Mutations in an antibody Fv designed against a Chloroflexota virulence factor domain-containing protein

The target is a virulence factor domain-containing protein from a Chloroflexota bacterium.

Target sequence: MTTYQMLTWHGIPTGVKAKDEHGEARQNLPIRFQAAVDAVATAVGHTETTAYLAGWQWSEPAERDGSAEEVARAVADELVAEYSPERIKALRHEIEQRLRVDADH

Starting Fv, numbered sequentially along each chain: VH: QVQLQQSGPGLVKPSQTLSLTCAISGDSINSDDYSWNWIRQSPSRGLEWLGRIAYIFKRYNDYALSVKSRITINPDTSKNQFSLQLNSVTPEDTAVYYCARQTMDYSKAIDIWGQGTLVTVSS VL: DIQMTQSPSSLSASVGDRVTITCRASQTLYKRLAWYQQKPGKAPKLLIYAISKLYSGVPSRFSGSGSGTDFTLTISSLQPEDFATYYCQQSTGYVTFGQGTKVEIK

The two are predicted to dock like this:
Amino acid sequence: MTTYQMLTWHGIPTGVKAKDEHGEARQNLPIRFQAAVDAVATAVGHTETTAYLAGWQWSEPAERDGSAEEVARAVADELVAEYSPERIKALRHEIEQRLRVDADH
Amino acid sequence: QVQLQQSGPGLVKPSQTLSLTCAISGDSINSDDYSWNWIRQSPSRGLEWLGRIAYIFKRYNDYALSVKSRITINPDTSKNQFSLQLNSVTPEDTAVYYCARQTMDYSKAIDIWGQGTLVTVSS
Amino acid sequence: DIQMTQSPSSLSASVGDRVTITCRASQTLYKRLAWYQQKPGKAPKLLIYAISKLYSGVPSRFSGSGSGTDFTLTISSLQPEDFATYYCQQSTGYVTFGQGTKVEIK
């Protein structure tokens, strides 16, 4: 049984790590995901250290059959397929609206 | 087993610099799973977070606004340690100082604390 | 900064009592809320993280609940070793702590 976690910034995924009894495996997502993080952070002014760090988190662990390497790759591939460029654009807009509302509070 | 061991002097004169060190065993200071924090506690202020260093892609230094002009937190990666320097101390800086590990997961929990160092600022 | 207000400041209770401590945040926390126990001369110990998750090794008589801005730590049956001060803590960005609740055993 392997556990895995996603590295996200306000819900935008950028990487996966998976662990089994033999060790840990990691898989980065394509650069367009990191670029989306940077675009949103700039658009909402979350580039100063505290706000930027607040957005980063490892997700709750989930379980999946396979080796750590197989699981990290499979989860990363699924994320890439799920988050088309169009889906990322929509997600960026959603995050920008949420963070601007929180800032106006 | 992860442990945080503090060291440094317990008496500092006003206007001098308070310096403490925290040694990490059982974990790496470079891990992107954690941030490394300083927190102090006094009767008048309670528990007060001072700042942290984190390594997510690169090193970030993040300081509480109340001390930002006076504080420095530096890593020493070769010794797996991080330090606190607080400049221009006054008696109001008298406190027990803790180093602490914070998870960088969704909970951002502070789960491991050093043993604490009482630092008295007195002339 | 997010302000954390605990209530009560102190309480006295008997062994076996149900004890409830509350914490109110000045804004919504989204799971970055923890509870700590501190005994005299010791560092704080994590009890509850992510509002309601029990940290490893913590007795099951401790529980956490709440959402939004209002959070509760409950000790279902107070034990002699539960004499301590309890703190809530948020970490959405900067880290802030409540002022503490001292629990004294009668």

All structures and effects on binding described here are inferred by computation, not observed in experiments.

The first variant carries VH R52L in CDR-H2 and comes out far behind in the prediction against the template, the best design so far and at this point the starting Fv. The arginine only grazes target T50 and L53, whereas the leucine rests against L53. Nearby, VH A54 loses target L53, and VH Y60 and D62 lose target T49, while VH K108 and VL Y94 gain contacts. The arginine may help position its neighbours against this target helix, and the template keeps it.

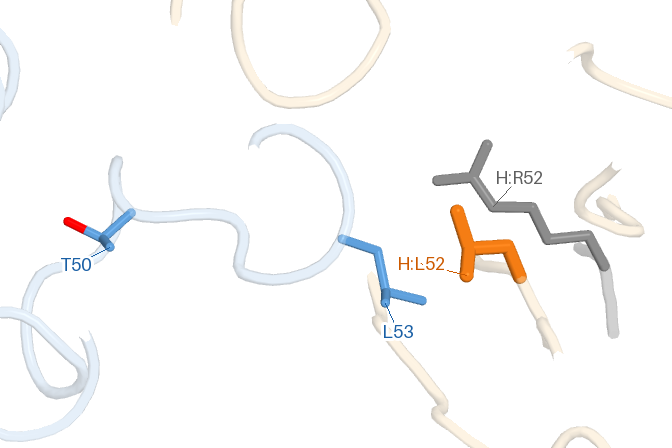
VH R52L beside target T50 and L53, with the old side chain in gray, the new one in orange and target residues in blue. These views use one predicted model apiece and draw its polar contacts as dashes; the text goes by what most predictions agree on, which may be fewer bonds.

VH D105T, in CDR-H3, comes out level with the template in the prediction. The aspartate lies against target W58, while the threonine only brushes Q57 and W58. Elsewhere, VH D33 gains a salt bridge to target K19. Either the aspartate contributes little or the new charge pair offsets its loss. The mutation is not retained.

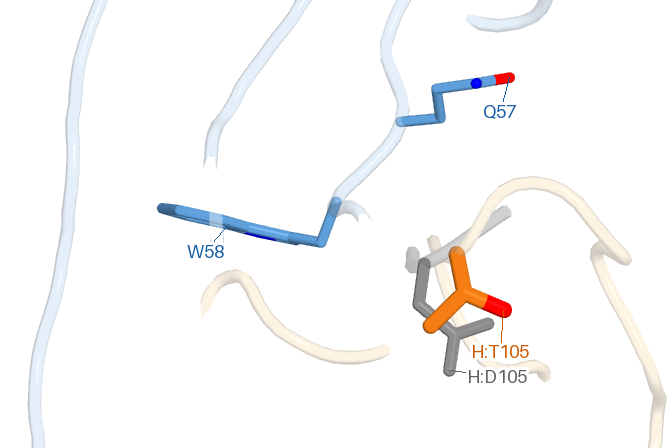
VH D105T with target Q57 and W58.

With VL Y94R in CDR-L3, the prediction is essentially unchanged. The tyrosine sits against target T50, and the arginine keeps that contact while adding a hydrogen bond to the same residue. A hydrogen bond can yield little when it merely replaces bonds to water, which may be the case here. The template stays as it is.

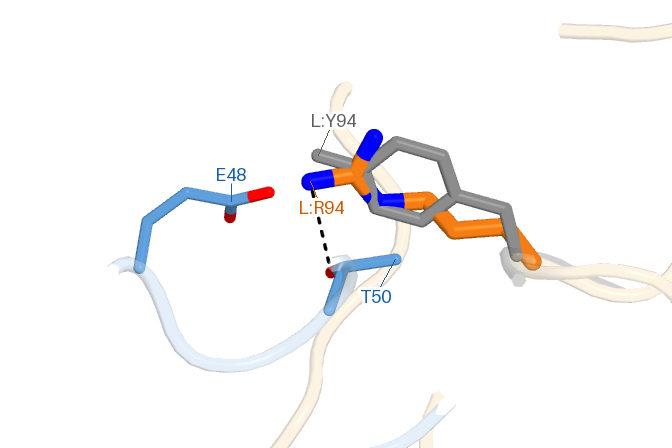
VL Y94R with target E48 and T50.

VH I56N, in CDR-H2, falls far behind in the prediction. The isoleucine nestles against target L7 and W56, both nonpolar strand residues. With asparagine, the Fv cannot be placed reliably on the target, so no new contacts can be described. An amide of similar size is probably a poor substitute for hydrocarbon on this surface, and the isoleucine stays.

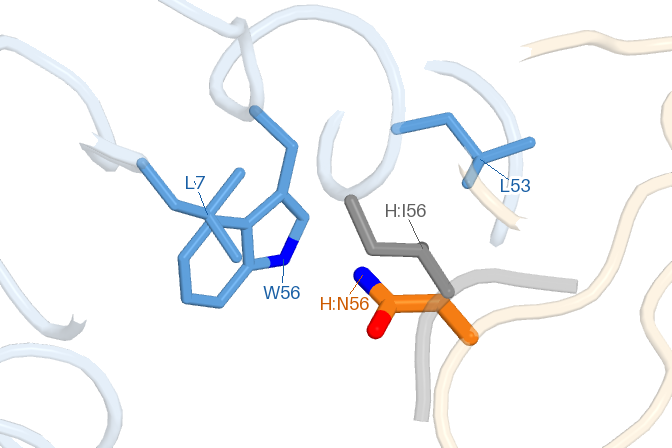
VH I56N, overlaid on the template's pose, with target L7, L53 and W56.

Combining VH I56W with VH K108Y in CDR-H3 puts the variant far behind in the prediction. In the template, VH I56 covers target L7 and W56, and VH K108 donates hydrogen bonds to the backbone of target L53 and W56. The variant's binding position is again uncertain. Tryptophan may be too bulky, or tyrosine may be unable to replace the lysine's charged tip, and the two effects cannot be separated. Both mutations are dropped.

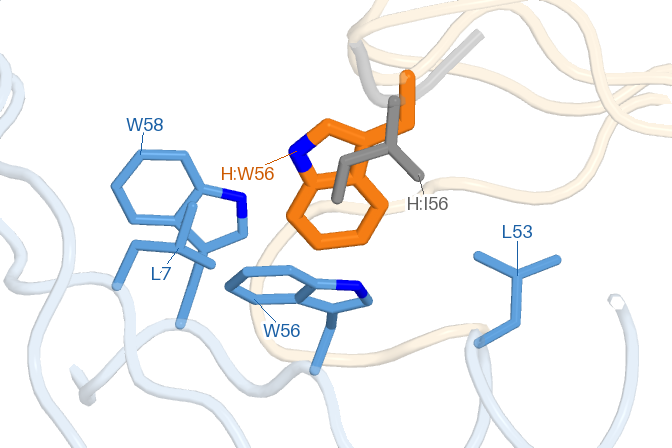
VH I56W with target L7, L53, W56 and W58.

VL K53R in CDR-L2, together with VL T92V in CDR-L3, finishes even with the template in the prediction. Arginine preserves the lysine's salt bridge to target E60, and valine, like the similarly shaped threonine, lies only at the fringe of target A54. These conservative exchanges leave the contacts as they were, and neither is adopted.

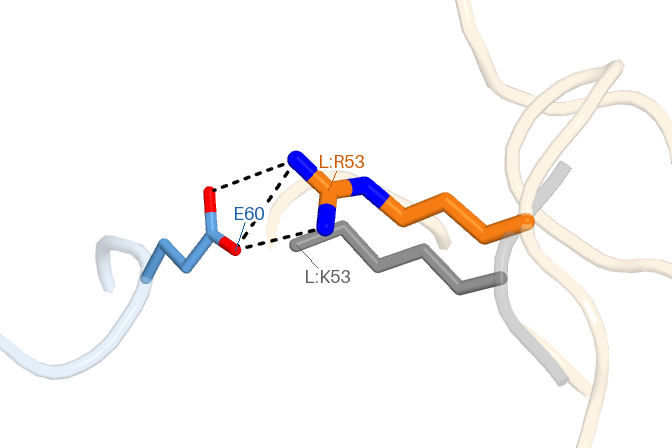
VL K53R with target E60.

The prediction places VH Y106N, in CDR-H3, level with the template. The tyrosine leans on target E60 and makes a main-chain hydrogen bond with target W58. The asparagine gives up both and contacts target Q57 instead. The aromatic ring therefore appears dispensable, although this mutation is not carried forward.

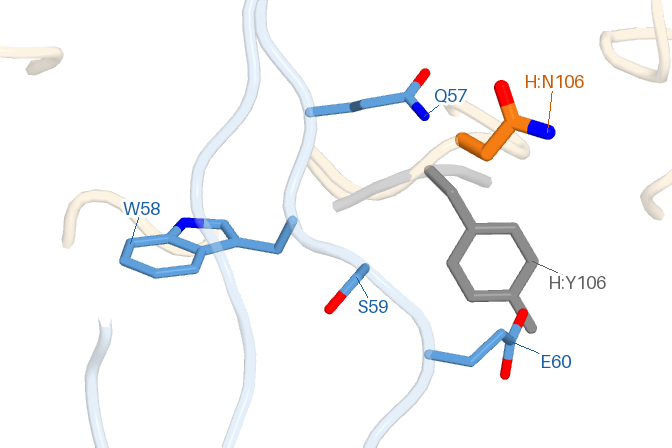
VH Y106N with target Q57, W58, S59 and E60.

A variant with VH Y60Q in CDR-H2 and VL G93A in CDR-L3 comes out neither ahead nor behind in the prediction. Glutamine keeps the tyrosine's contacts with target Y52 and L53 but not T49, and the alanine loses the glycine's faint contact with target T50 and A54. The framework residue VH D62 loses its hydrogen bond to target T50, and VH K108 its bond to target L53, while VH R52 and F57 gain contact with target L53 and Q34, respectively. Gains and losses may cancel, and the template is unchanged.

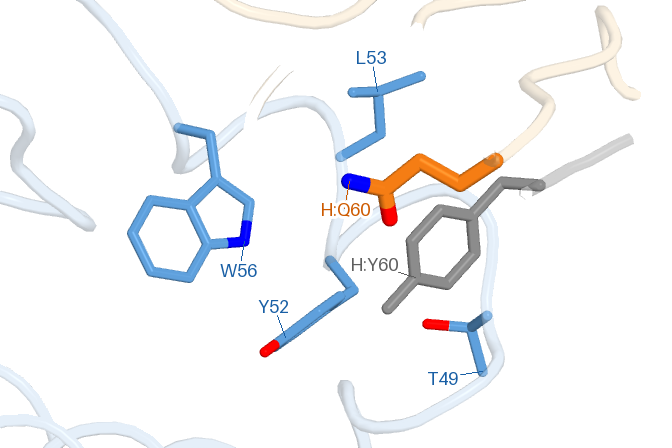
VH Y60Q with target T49, Y52, L53 and W56.

VH M104S, in CDR-H3, ties with the template in the prediction. Methionine and serine both make a backbone-to-backbone hydrogen bond with target W58, an interaction that needs no particular side chain. The loss of the bond between VH K108 and target L53 has no evident cost. Methionine remains in the template.

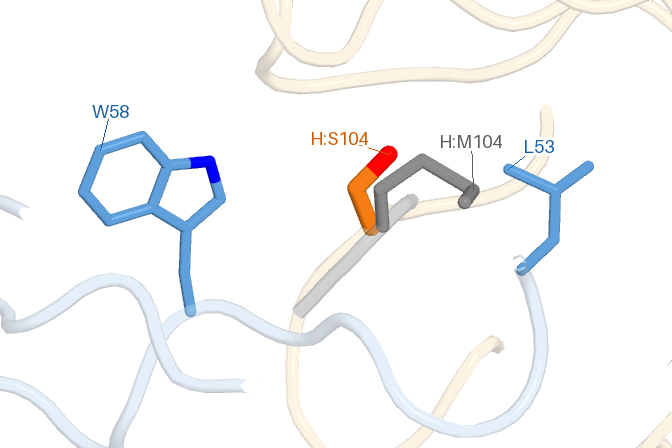
VH M104S with target L53 and W58.

VH K58R in CDR-H2, paired with VH Y106A in CDR-H3, comes out ahead in the prediction. Neither lysine nor arginine at VH 58 makes lasting contact with the target. At VH 106, the tyrosine's backbone bond to target W58 and its contact with E60 give way to a light touch on Q57 and W58, and VH D105 also eases away from target W58. These losses do not explain the gain, and neither mutation can be credited alone. Both are carried into the new template.

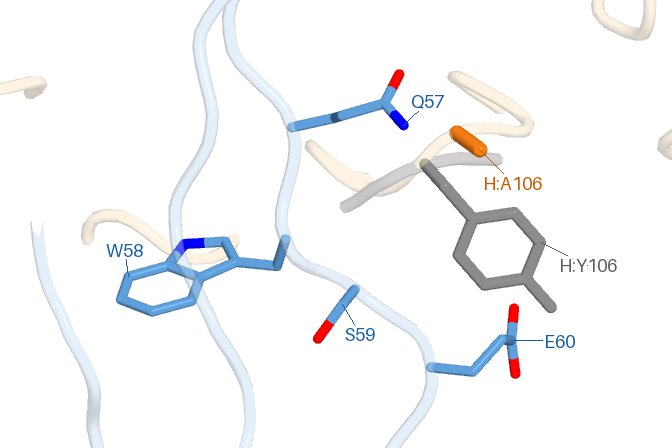
VH Y106A with target Q57, W58, S59 and E60.

On this template, VH M104Y ends up far behind in the prediction. Tyrosine keeps the methionine's backbone bond to target W58 and adds contact with W56, while VH K108 gains a hydrogen bond to the backbone of target A54. The added contacts do not account for the setback. Since serine is tolerated on the earlier template, one possibility is that the rigid ring crowds a site better suited to small or flexible side chains. The mutation is discarded.

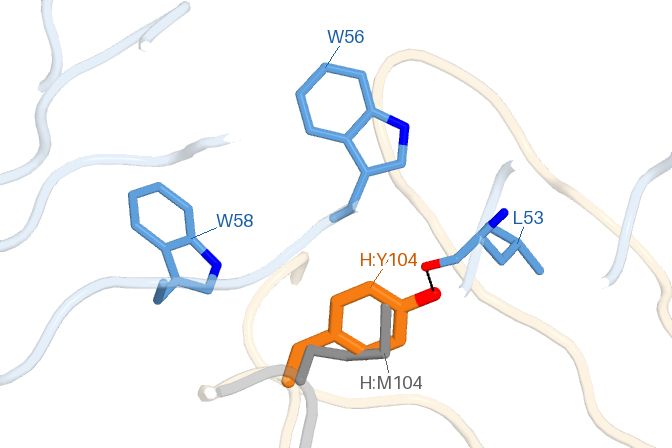
VH M104Y with target L53, W56 and W58.

VH D32E in CDR-H1, combined with VH M104A, comes out plainly behind in the prediction. Glutamate reproduces the aspartate's salt bridge to target R26, along with its backbone hydrogen bond and close contact with W58. Alanine retains the methionine's main-chain bond to target W58. VH K108 loses its bond to target L53, but that also happens without penalty in VH M104S, and several CDR-H2 residues gain contacts. The contacts offer no clear cause, and neither mutation is kept.

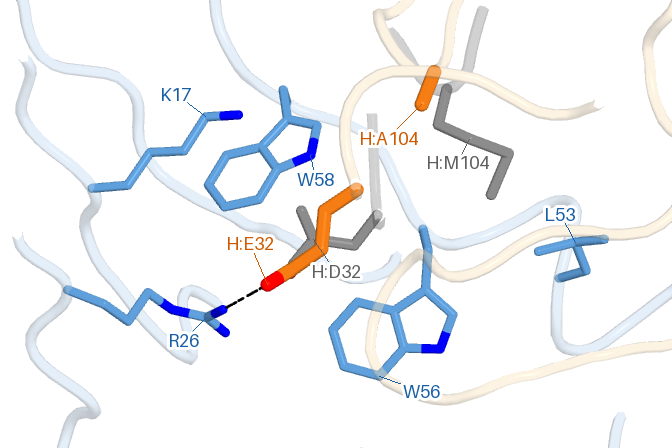
VH D32E and VH M104A with target K17, R26, L53, W56 and W58.

VH F57Q, in CDR-H2, moves ahead of the template in the prediction. The phenylalanine contacts target L7 and W56, whereas the glutamine contacts W56 alone. The adjacent VH I56 gains contact with target L7 and Q57, and VH R52 with target L53, although VH Y60 loses target T49 and VH K108 its bond to target L53. Replacing the ring with a slimmer, flexible side chain may let the loop, and especially its isoleucine, settle more closely on the target. VH F57Q joins the template.

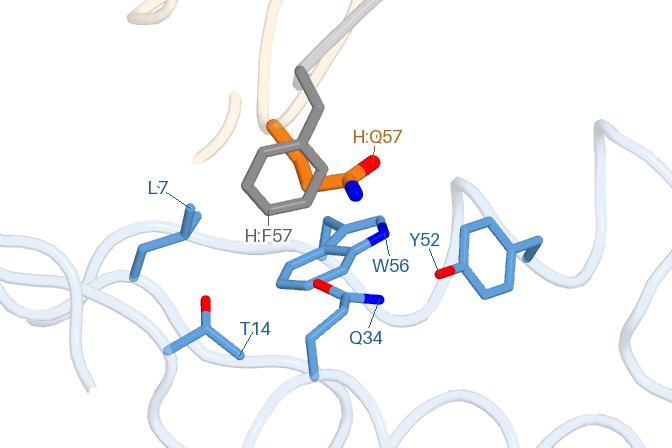
VH F57Q with target L7, T14, Q34, Y52 and W56.

VH Y60V with VL Y94R comes out plainly behind this updated template in the prediction. Here VH Y60 hydrogen-bonds to target W56 as well as lying against Y52 and L53. Valine keeps the nonpolar contacts and adds target T49, but cannot form the bond. VL R94 stays against target T50, hydrogen-bonds to it and forms a salt bridge with target E48. Meanwhile, VH I56 loses target Q57 and W58, and VH D32 its salt bridge to target K17, despite gains by other VH residues. Because VL Y94R alone is neutral on the starting template, the valine is the likelier cause, though it is not tested separately. The pair is set aside.

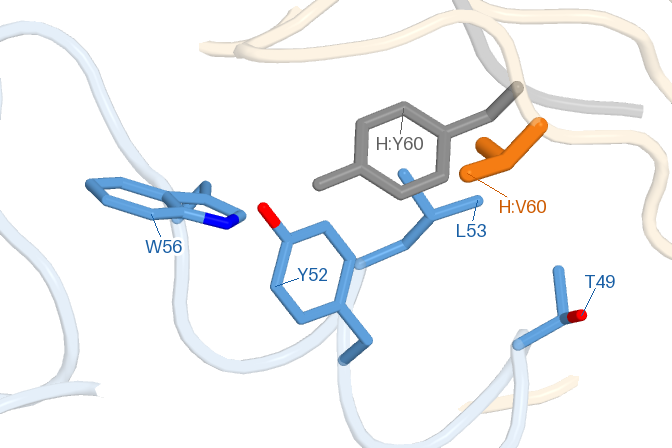
VH Y60V with target T49, Y52, L53 and W56.

Introducing VH N61D in CDR-H2 and VH D105L in CDR-H3 leaves the prediction about even. Both asparagine and aspartate at VH 61 only skim target T49. At VH 105, the aspartate's marginal contact with target Q57 and W58 becomes firmer leucine contact with W58 and E60. Together with the neutral threonine substitution, this suggests that VH 105 is permissive. Neither mutation is taken up.

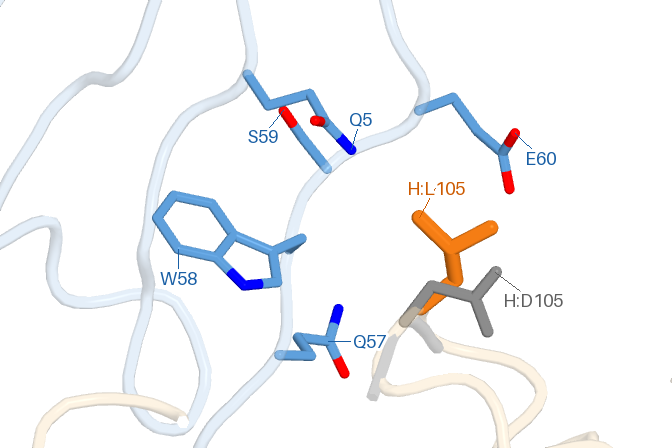
VH D105L with target Q5, Q57, W58, S59 and E60.

VL Y94H comes out on a par with the template in the prediction. Histidine keeps the tyrosine's contact with target T50 and adds a hydrogen bond to it. As with arginine, the extra polar interaction brings no predicted advantage, and the tyrosine is retained.

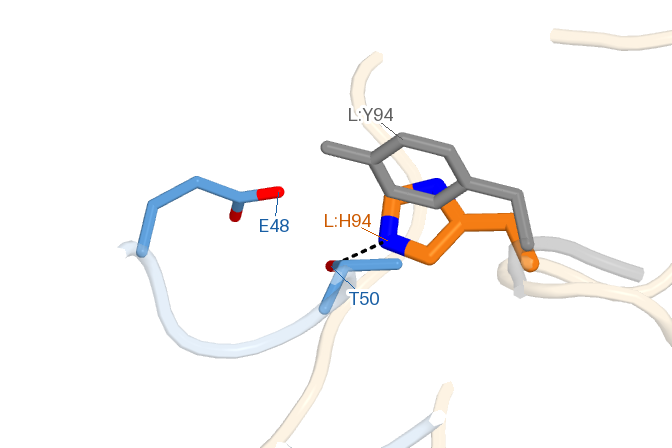
VL Y94H with target E48 and T50.

The variant carrying VH D32G and VH Y60L is plainly behind in the prediction. Glycine keeps the backbone hydrogen bond to target W58 but loses the aspartate's close contact with that residue and its salt bridges to target K17 and R26. VH D33 picks up target R26, but also comes near the like-charged target E24. Leucine preserves the tyrosine's contacts with target Y52 and L53 without its hydrogen bond to W56, and VH R52 and I56 lose contacts too. Either mutation could be responsible, and both are left out.

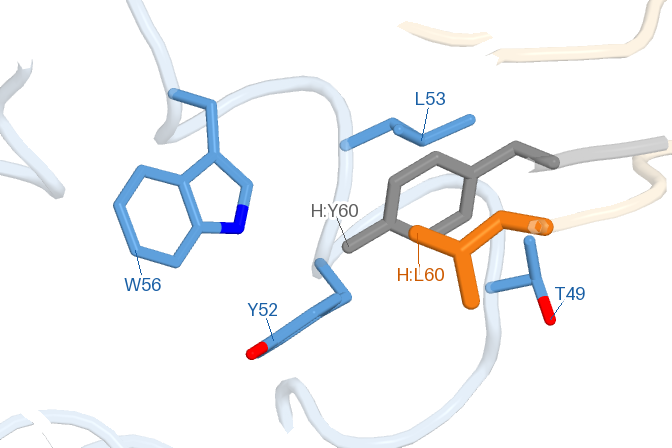
VH Y60L with target T49, Y52, L53 and W56.

VH Y60W together with VL Y94L comes out plainly behind in the prediction. Tryptophan contacts target T49, Y52 and L53 but lacks the tyrosine's hydrogen bond to W56, while VL L94 rests against target T50 as its predecessor does. New hydrogen bonds from VH Q57 to target Q34 and from VH K108 to the backbone of target L53 evidently do not compensate. The bond to target W56 is also missing with valine and leucine at VH 60, which suggests that it matters on this template, although each of these variants has a second mutation. The template is unchanged.

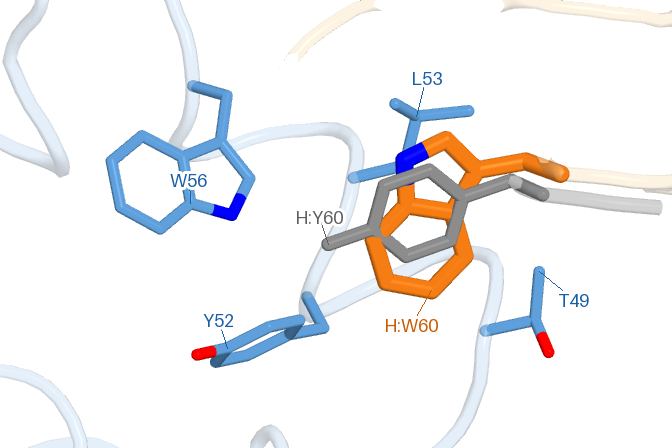
VH Y60W with target T49, Y52, L53 and W56.

The best design overall carries VH F57Q, K58R and Y106A, with VL unchanged. It comes out far ahead of the starting Fv in the prediction, and its interface is modelled with confidence.

Final Fv: VH: QVQLQQSGPGLVKPSQTLSLTCAISGDSINSDDYSWNWIRQSPSRGLEWLGRIAYIQRRYNDYALSVKSRITINPDTSKNQFSLQLNSVTPEDTAVYYCARQTMDASKAIDIWGQGTLVTVSS VL: DIQMTQSPSSLSASVGDRVTITCRASQTLYKRLAWYQQKPGKAPKLLIYAISKLYSGVPSRFSGSGSGTDFTLTISSLQPEDFATYYCQQSTGYVTFGQGTKVEIK

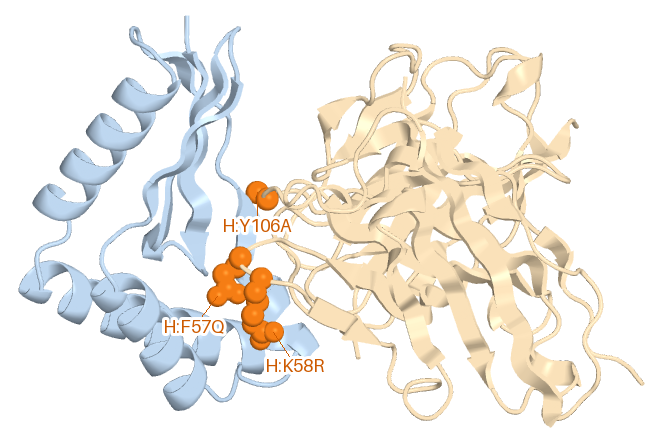
The final complex, with the target in pale blue, the Fv in pale orange and side chains that differ from the start as orange spheres.

For this target, the predictions favor close, uncrowded coverage of the nonpolar surface around L7, Y52, L53, W56 and W58. VH 56 appears to need a compact hydrophobic side chain such as isoleucine, while VH 57 does better with glutamine than phenylalanine. Arginine is preferred to leucine at VH 52. Tyrosine at VH 60 supplies both nonpolar contact and a hydrogen bond to target W56, although a glutamine-containing variant is tolerated on the starting template. VH 104 bonds to target W58 through its backbone and accepts methionine or serine. VH R58 and A106 are favored as a pair.

Polar contacts complete the modelled interface. VH D32 pairs with target K17 and R26, VH D33 with target K17, VH D62 with target T50, and VH K108 with the backbone of target W56. VL R32 hydrogen-bonds to target A54 and Q57, and VL Y30 to target D102. Most of these are not tested individually, whereas VH 105 and VL 94 tolerate varied side chains. The predictions argue most strongly against leucine at VH 52, asparagine at VH 56, tyrosine at VH 104 and the combination of VH I56W with K108Y, and they do not reward added contacts in themselves.